# Mutating a nanobody against a YlxR domain-containing protein

The target is a YlxR domain-containing protein from Actinomycetes: MRFVAIESSPDQFTAVPDPARKRPGRGAHLHPDPACLVLAERKRAFGRALRLTGVFDSGPLAEVIAAVGTSQ

The starting nanobody, numbered sequentially along its chain: QVQLVESGGGLVQAGGSLRLSCAASGSIDSDDDLGWYRQAPGKQRELVAVILVDGLTSYADSVEGRSTISSDNAKNTVYLQLSSLKPEDTAVYYCNAKIIYDDNGESYDEYWGQGTQVTVSS

Folding the sequences together gives this model.
Amino acid sequence: MRFVAIESSPDQFTAVPDPARKRPGRGAHLHPDPACLVLAERKRAFGRALRLTGVFDSGPLAEVIAAVGTSQ
Amino acid sequence: QVQLVESGGGLVQAGGSLRLSCAASGSIDSDDDLGWYRQAPGKQRELVAVILVDGLTSYADSVEGRSTISSDNAKNTVYLQLSSLKPEDTAVYYCNAKIIYDDNGESYDEYWGQGTQVTVSS
Repeated sequence: MRFVAIESSPDQFTAVPDPARKRPGRGAHLHPDPACLVLAERKRAFGRALRLTGVFDSGPLAEVIAAVGTSQ
Repeated sequence: QVQLVESGGGLVQAGGSLRLSCAASGSIDSDDDLGWYRQAPGKQRELVAVILVDGLTSYADSVEGRSTISSDNAKNTVYLQLSSLKPEDTAVYYCNAKIIYDDNGESYDEYWGQGTQVTVSS
């Protein structure tokens, strides 16, 4: 699952799915598995993946993962 | 301590493919950053691809869609598959490891391999 960051305020970002590459900015890829999402959150890997400094809301990624109905 | 040994470089025709391998020795966890960088003559070293944690990867725009980074934890090895190679991909490719020892990813030790030459002829 490809995703990008949207800046909501200085140093505040939301990680949103962008499979069609329609949004500007650097993308990264997350395997759509709750365990991978939890690990990325715990290790604060979104900033390193996207080369951005700040706080990330990964809620939109969690919603996509839940909609796929996959649990690992 | 981590030691990194690259292999798989060489001369290849444009449009061809290569698989680079990086064998790591020492302690590497699934949450360490493992990746590939490249440096062409007279240019700065640039990221090609990185695995940040299990299931999270990032690619340089120039190789996205024609490269795949993967790992084999049983063999402690990181791979970079390059396809649709272009002459501008000619560079020395370096394996890189960042051994992260805090939960923020702000403190890490960084290790580099010796590099493997990839040359793409037109």

All structures here are computational predictions, and each outcome is calculated from the modelled interface rather than measured.

## D31Y + L52K

Q: With the starting nanobody as the template, what do D31Y in CDR1 and L52K in CDR2 do?

A: They bring a large predicted loss. In the template, D31 forms a salt bridge with target K43, and L52 rests against target R48 and A49. The variant cannot be placed reliably, but removing an acid and adding a lysine plausibly suits this positively charged surface poorly.

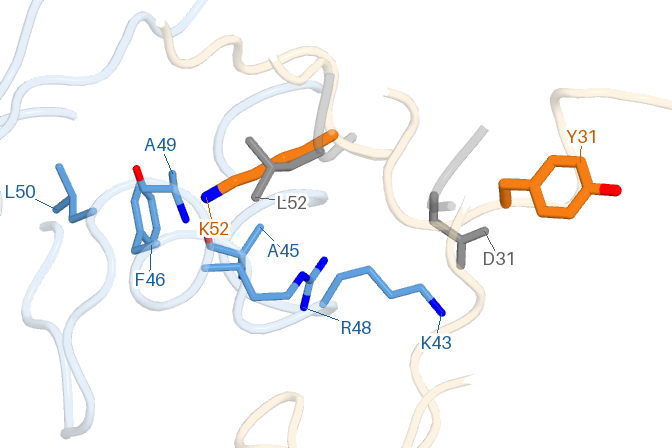
L52K and D31Y overlaid on the template's pose near target K43, R48 and A49, with old side chains gray, new ones orange and target residues blue. Throughout, dashed lines are the polar contacts of just the one model drawn; the text goes by what most predictions agree on, which may be fewer bonds.

## D31S + D103Y

Q: What happens when D31S is paired with D103Y in CDR3?

A: The pair is predicted to be harmless, though no improvement, so the template stays. Both aspartates give up salt bridges to target K43. S31 still touches that lysine, and Y103 lies against it and target R48, so packing may make up for the lost charge pairing.

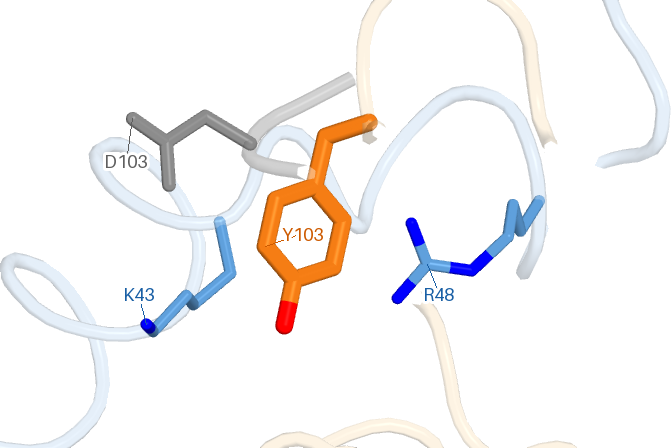
D103Y beside target K43 and R48, with the old binder overlaid on the new pose.

## D31F + G55H

Q: How does the nanobody respond to two new rings, D31F and G55H?

A: It scores below the template. F31 cannot keep the salt bridge to target K43, and histidine replaces a glycine whose backbone hydrogen-bonds to that of target H31. The new contacts are uncertain, but glycine may allow a CDR2 shape that other residues resist.

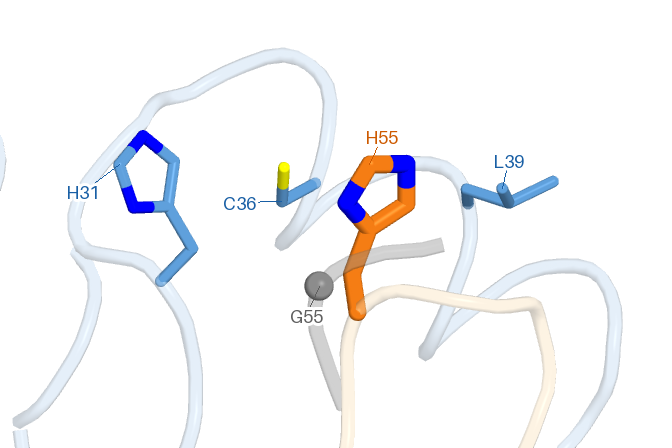
G55H near target H31, C36 and L39.

## L52S + L56T + I100A

Q: What comes of shrinking three hydrophobic side chains through L52S, L56T and I100A?

A: Predicted affinity decreases sharply, and the model finds no dependable binding arrangement. Template L52 covers target R48 and A49, L56 nestles among target F3, L30, A45 and A49, and I100 only grazes R48. Small polar replacements for the leucines probably leave this largely nonpolar patch poorly covered.

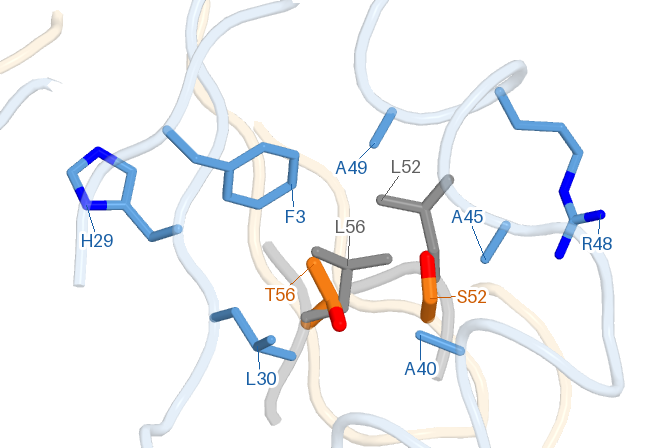
L56T and L52S overlaid on the template's pose near target F3, L30, R48 and A49.

## D54A + I100F + N104S

Q: Where does the combination of D54A, I100F and N104S land?

A: It scores above the template and replaces it. D54 barely reaches target C36 and L39, whereas A54 packs against both, and F100 turns a glancing contact with target R48 into a firm one. S104 loses the asparagine's hydrogen bond to target R44, and binder G55 loses its backbone bond, while binder D103 gains a salt bridge to target R42. Removing a charge beside nonpolar residues may help, but no mutation can be credited alone.

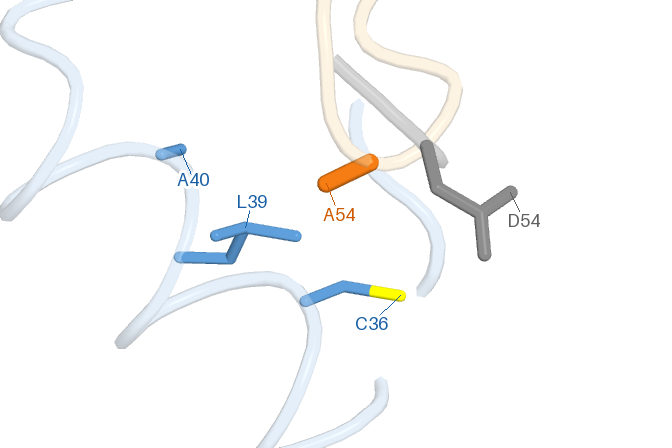
D54A beside target C36, L39 and A40.

## D31L + V53L + S104G

Q: How does this new template take D31L, V53L and S104G?

A: The set is predicted to be very harmful. L31 cannot form the salt bridge to target K43, and a longer side chain may crowd the spot where V53 meets target L39 and K43. S104 has little contact to lose. Without a trustworthy structure, crowding remains an inference.

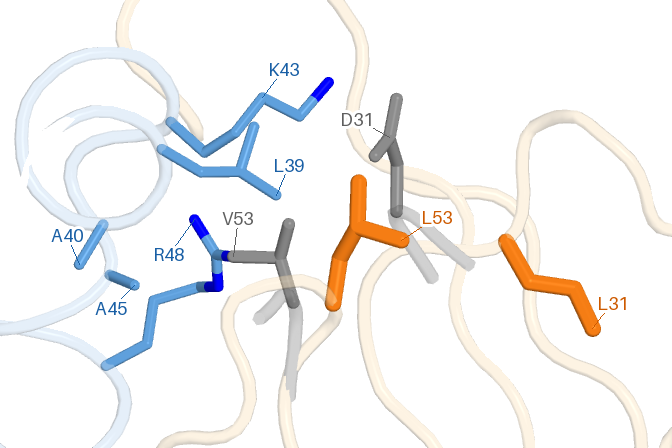
V53L and D31L near target L39, K43 and R48.

## A54S + F100Y + D103Y

Q: What is the effect of introducing hydroxyl groups with A54S, F100Y and D103Y?

A: The variant scores far below the template, with no convincing fit. Hydroxyls may disturb the packing of A54 on target C36 and L39, or of F100 on target R48. D103Y also removes salt bridges to target R42 and K43, although it is tolerated alongside D31S in the starting nanobody.

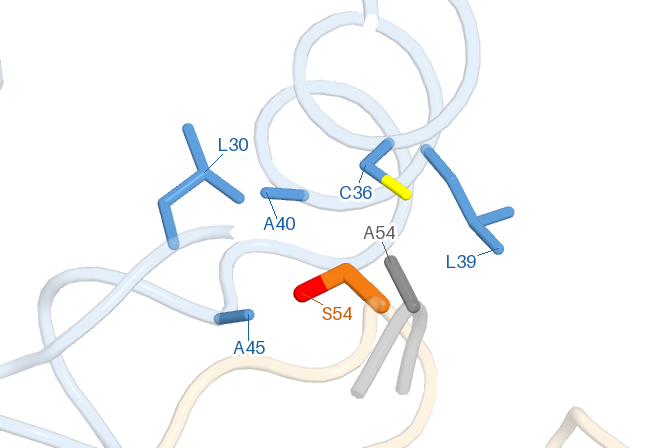
A54S near target C36, L39 and A40.

## D103G + S104E

Q: Does it matter if D103G and S104E move a negative charge one step along CDR3?

A: Predicted affinity is essentially unchanged, and the template stays. The salt bridges from D103 to target R42 and K43 give way to a hydrogen bond from the G103 backbone to K43. E104 only skims the target, but binder E106 gains a salt bridge to target R44, suggesting that this loop can trade contacts.

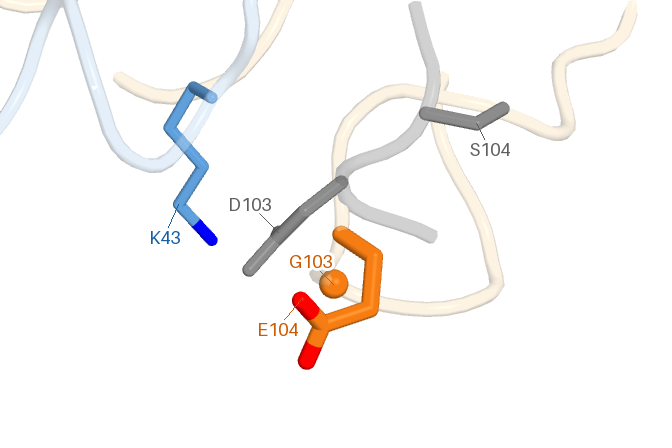
D103G and S104E near target K43, with the old binder overlaid on the new pose.

## L56G + S104A

Q: What follows from trimming side chains with L56G and S104A?

A: A large predicted loss follows, and the binding geometry becomes uncertain. S104 merely brushes target R44, whereas L56 fills the hydrophobic patch formed by target F3, L30, A45 and A49. Glycine has no side chain to put there, making L56G the likelier cause.

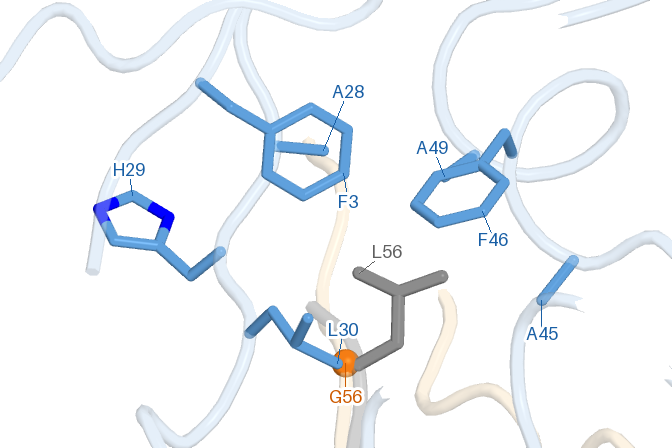
L56G among target F3, L30, A45, F46 and A49.

## D103E + G105D

Q: How does a more acidic CDR3, with D103E and G105D, fare?

A: It scores level with the template and is not kept. E103 drops the aspartate's salt bridges to target R42 and K43, and D105 loses the glycine's faint contact with target R48. Neither settles against the target, so those bridges appear dispensable.

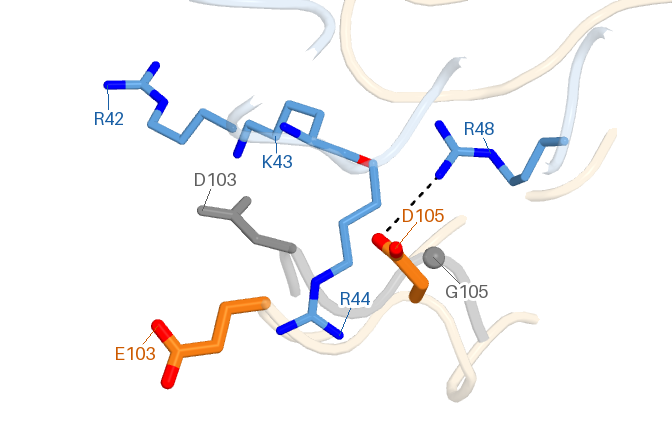
D103E and G105D near target R42, K43, R44 and R48.

## T57S + S58R

Q: What do the neighbouring CDR2 mutations T57S and S58R change?

A: Predicted affinity decreases. S57 keeps the threonine's backbone hydrogen bond to target H29. R58, however, loses the serine's hydrogen bonds to the backbone of target G27 and A49. It packs against target A49 and R51, but brings its positive charge close to target R26 and R51, so repulsion probably contributes.

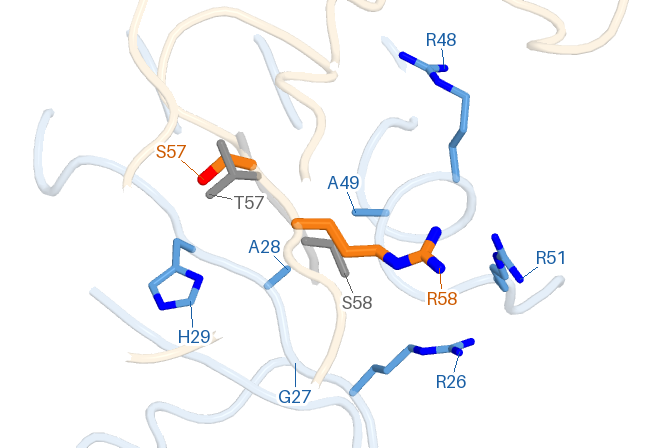
S58R and T57S near target R26, H29, A49 and R51.

## A54F + G55D + E110D

Q: How do A54F, G55D and E110D compare with the template?

A: Together they score far below it, and their contacts cannot be assigned. Phenylalanine may be too large for the place A54 occupies against target C36 and L39. Aspartate may strain the loop at G55, which lightly touches target H29. E110 has no lasting target contact to lose.

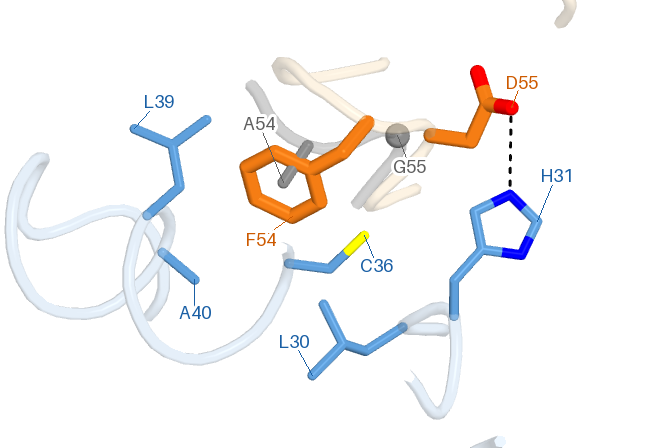
A54F and G55D near target H31, C36 and L39.

## V53D + T57L + G105D

Q: What is the result of combining V53D, T57L and G105D?

A: The result is a steep predicted loss, with no reliable complex. V53D puts a charge where valine packs against target L39 and K43, and T57L might disturb the backbone pairing with target H29. G105D is tolerated alongside D103E, which points toward the CDR2 mutations.

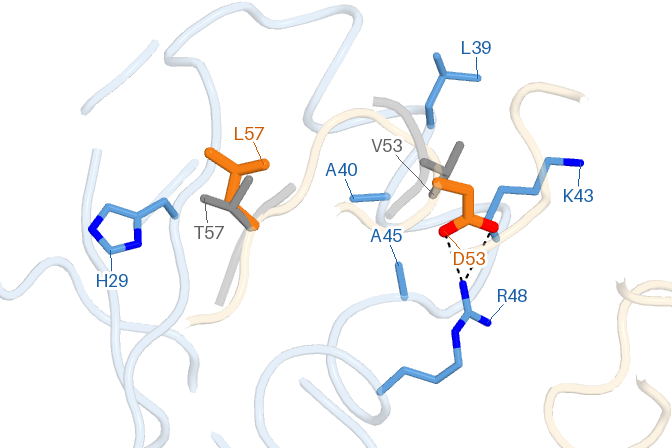
V53D and T57L near target H29, L39 and K43.

## D31N + V53I

Q: What about two chemically conservative mutations, D31N and V53I?

A: They are predicted to be harmful, and the variant's placement is unclear. N31 lacks the charge for a salt bridge to target K43, but so does the S31 tolerated earlier. That hints that isoleucine's extra carbon fits poorly where V53 meets target L39 and K43.

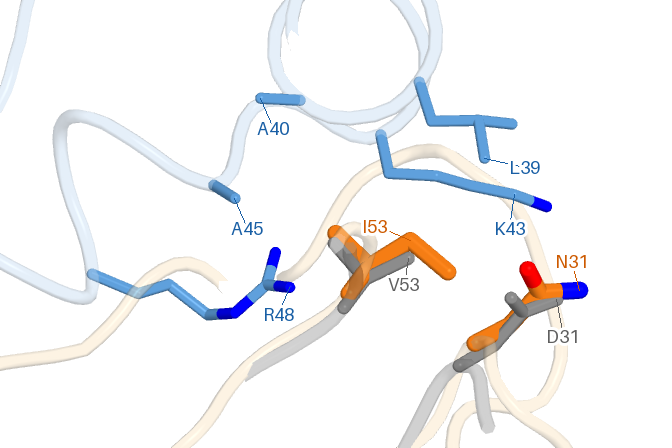
V53I and D31N near target L39, K43 and R48.

## L52W + L56V + F100I

Q: What happens when L52W, L56V and F100I reshape the hydrophobic contacts?

A: Predicted affinity decreases greatly, leaving no credible arrangement to inspect. Tryptophan may overfill the site of L52 on target A45, R48 and A49. Valine may fall short of target F3 and L30, which L56 reaches, and F100I removes the ring lying on R48. Hydrophobicity alone seems insufficient.

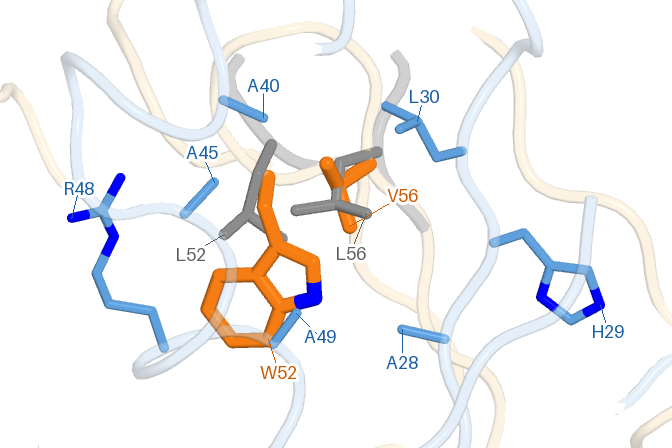
L56V and L52W near target L30, A45, R48 and A49.

## Y59W + S104N

Q: What do Y59W and the reversion S104N do together?

A: They are predicted to be helpful, and the variant becomes the template. Y59 leans on target H29, while W59 spreads across target G27, A28 and H29 and forms a backbone hydrogen bond with G27. N104, like the serine, hardly touches the target. The larger ring is thus the likelier contributor, although CDR3 contacts also rearrange.

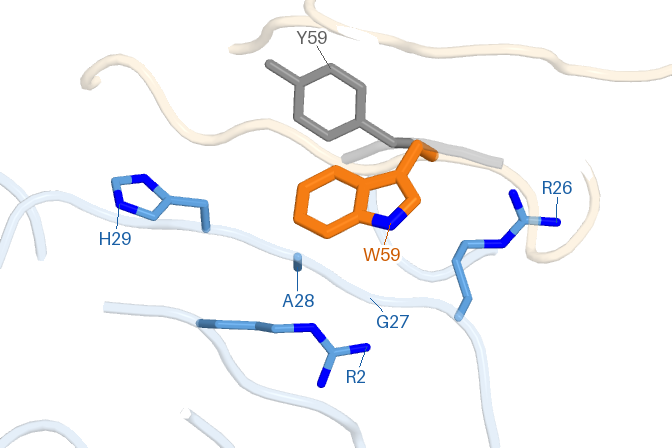
Y59W beside target G27, A28 and H29.

## L52V + V53P

Q: How does CDR2 respond to L52V and V53P?

A: The pair gives a predicted gain and is carried forward. V52 keeps the leucine's contacts with target A45, R48 and A49, while P53 stays on target K43 and exchanges L39 for R48. Binder D31 and D33 also gain contacts with R48, and binder V50 meets target A49, though L56 and S58 each lose an interaction there. Compact side chains and proline's rigidity may seat the loop better against the target helix.

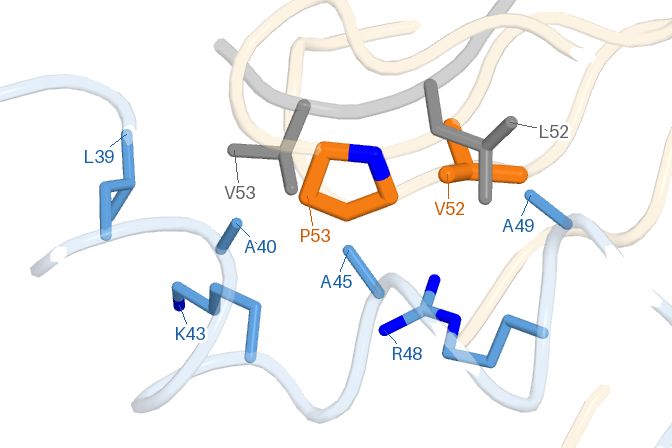
L52V and V53P near target K43, A45, R48 and A49.

## The resulting design

The best design carries L52V + V53P + D54A + Y59W + I100F. It scores far above the starting nanobody, and its interface is predicted with confidence.

Its sequence: QVQLVESGGGLVQAGGSLRLSCAASGSIDSDDDLGWYRQAPGKQRELVAVIVPAGLTSWADSVEGRSTISSDNAKNTVYLQLSSLKPEDTAVYYCNAKIFYDDNGESYDEYWGQGTQVTVSS

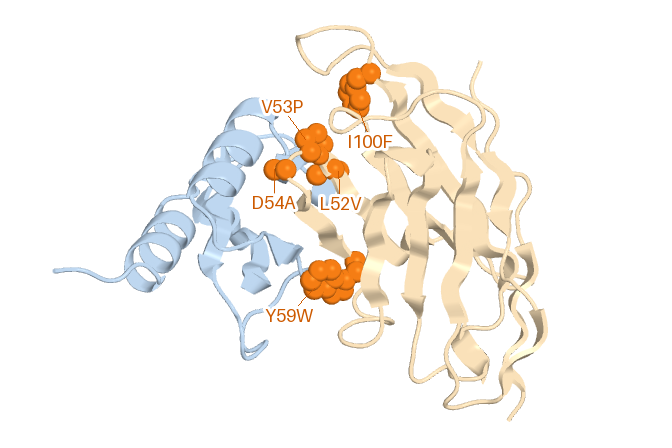
The whole final complex, with the target pale blue, the binder pale orange and side chains that differ from the start as orange spheres.

## What this target wants from a binder

The predictions favor an interface carried by CDR2, although mutations come in groups, so individual preferences are inferred. Compact nonpolar residues, V52, P53 and A54, suit the target's helical surface from L39 to A49. Binder L56 supplies a leucine for the hydrophobic patch around target F3, L30 and F46. Along target G27 to H29, the binder pairs its backbone through T57 and W59, with a small hydrogen-bonding side chain at 58 and a broad aromatic ring at 59.

Around this core, binder F100 lies on target R48, and acids meet the target's positive charges: D31 with K43, D33 with R48, and framework E64 with R2 and R21. Binder positions 103 to 105 appear more forgiving.

The models argue against shortening L56, placing polar or very bulky residues at 52 or 54, enlarging or charging 53, replacing G55, and adding positive charge at 52 or 58 beside the target's arginines.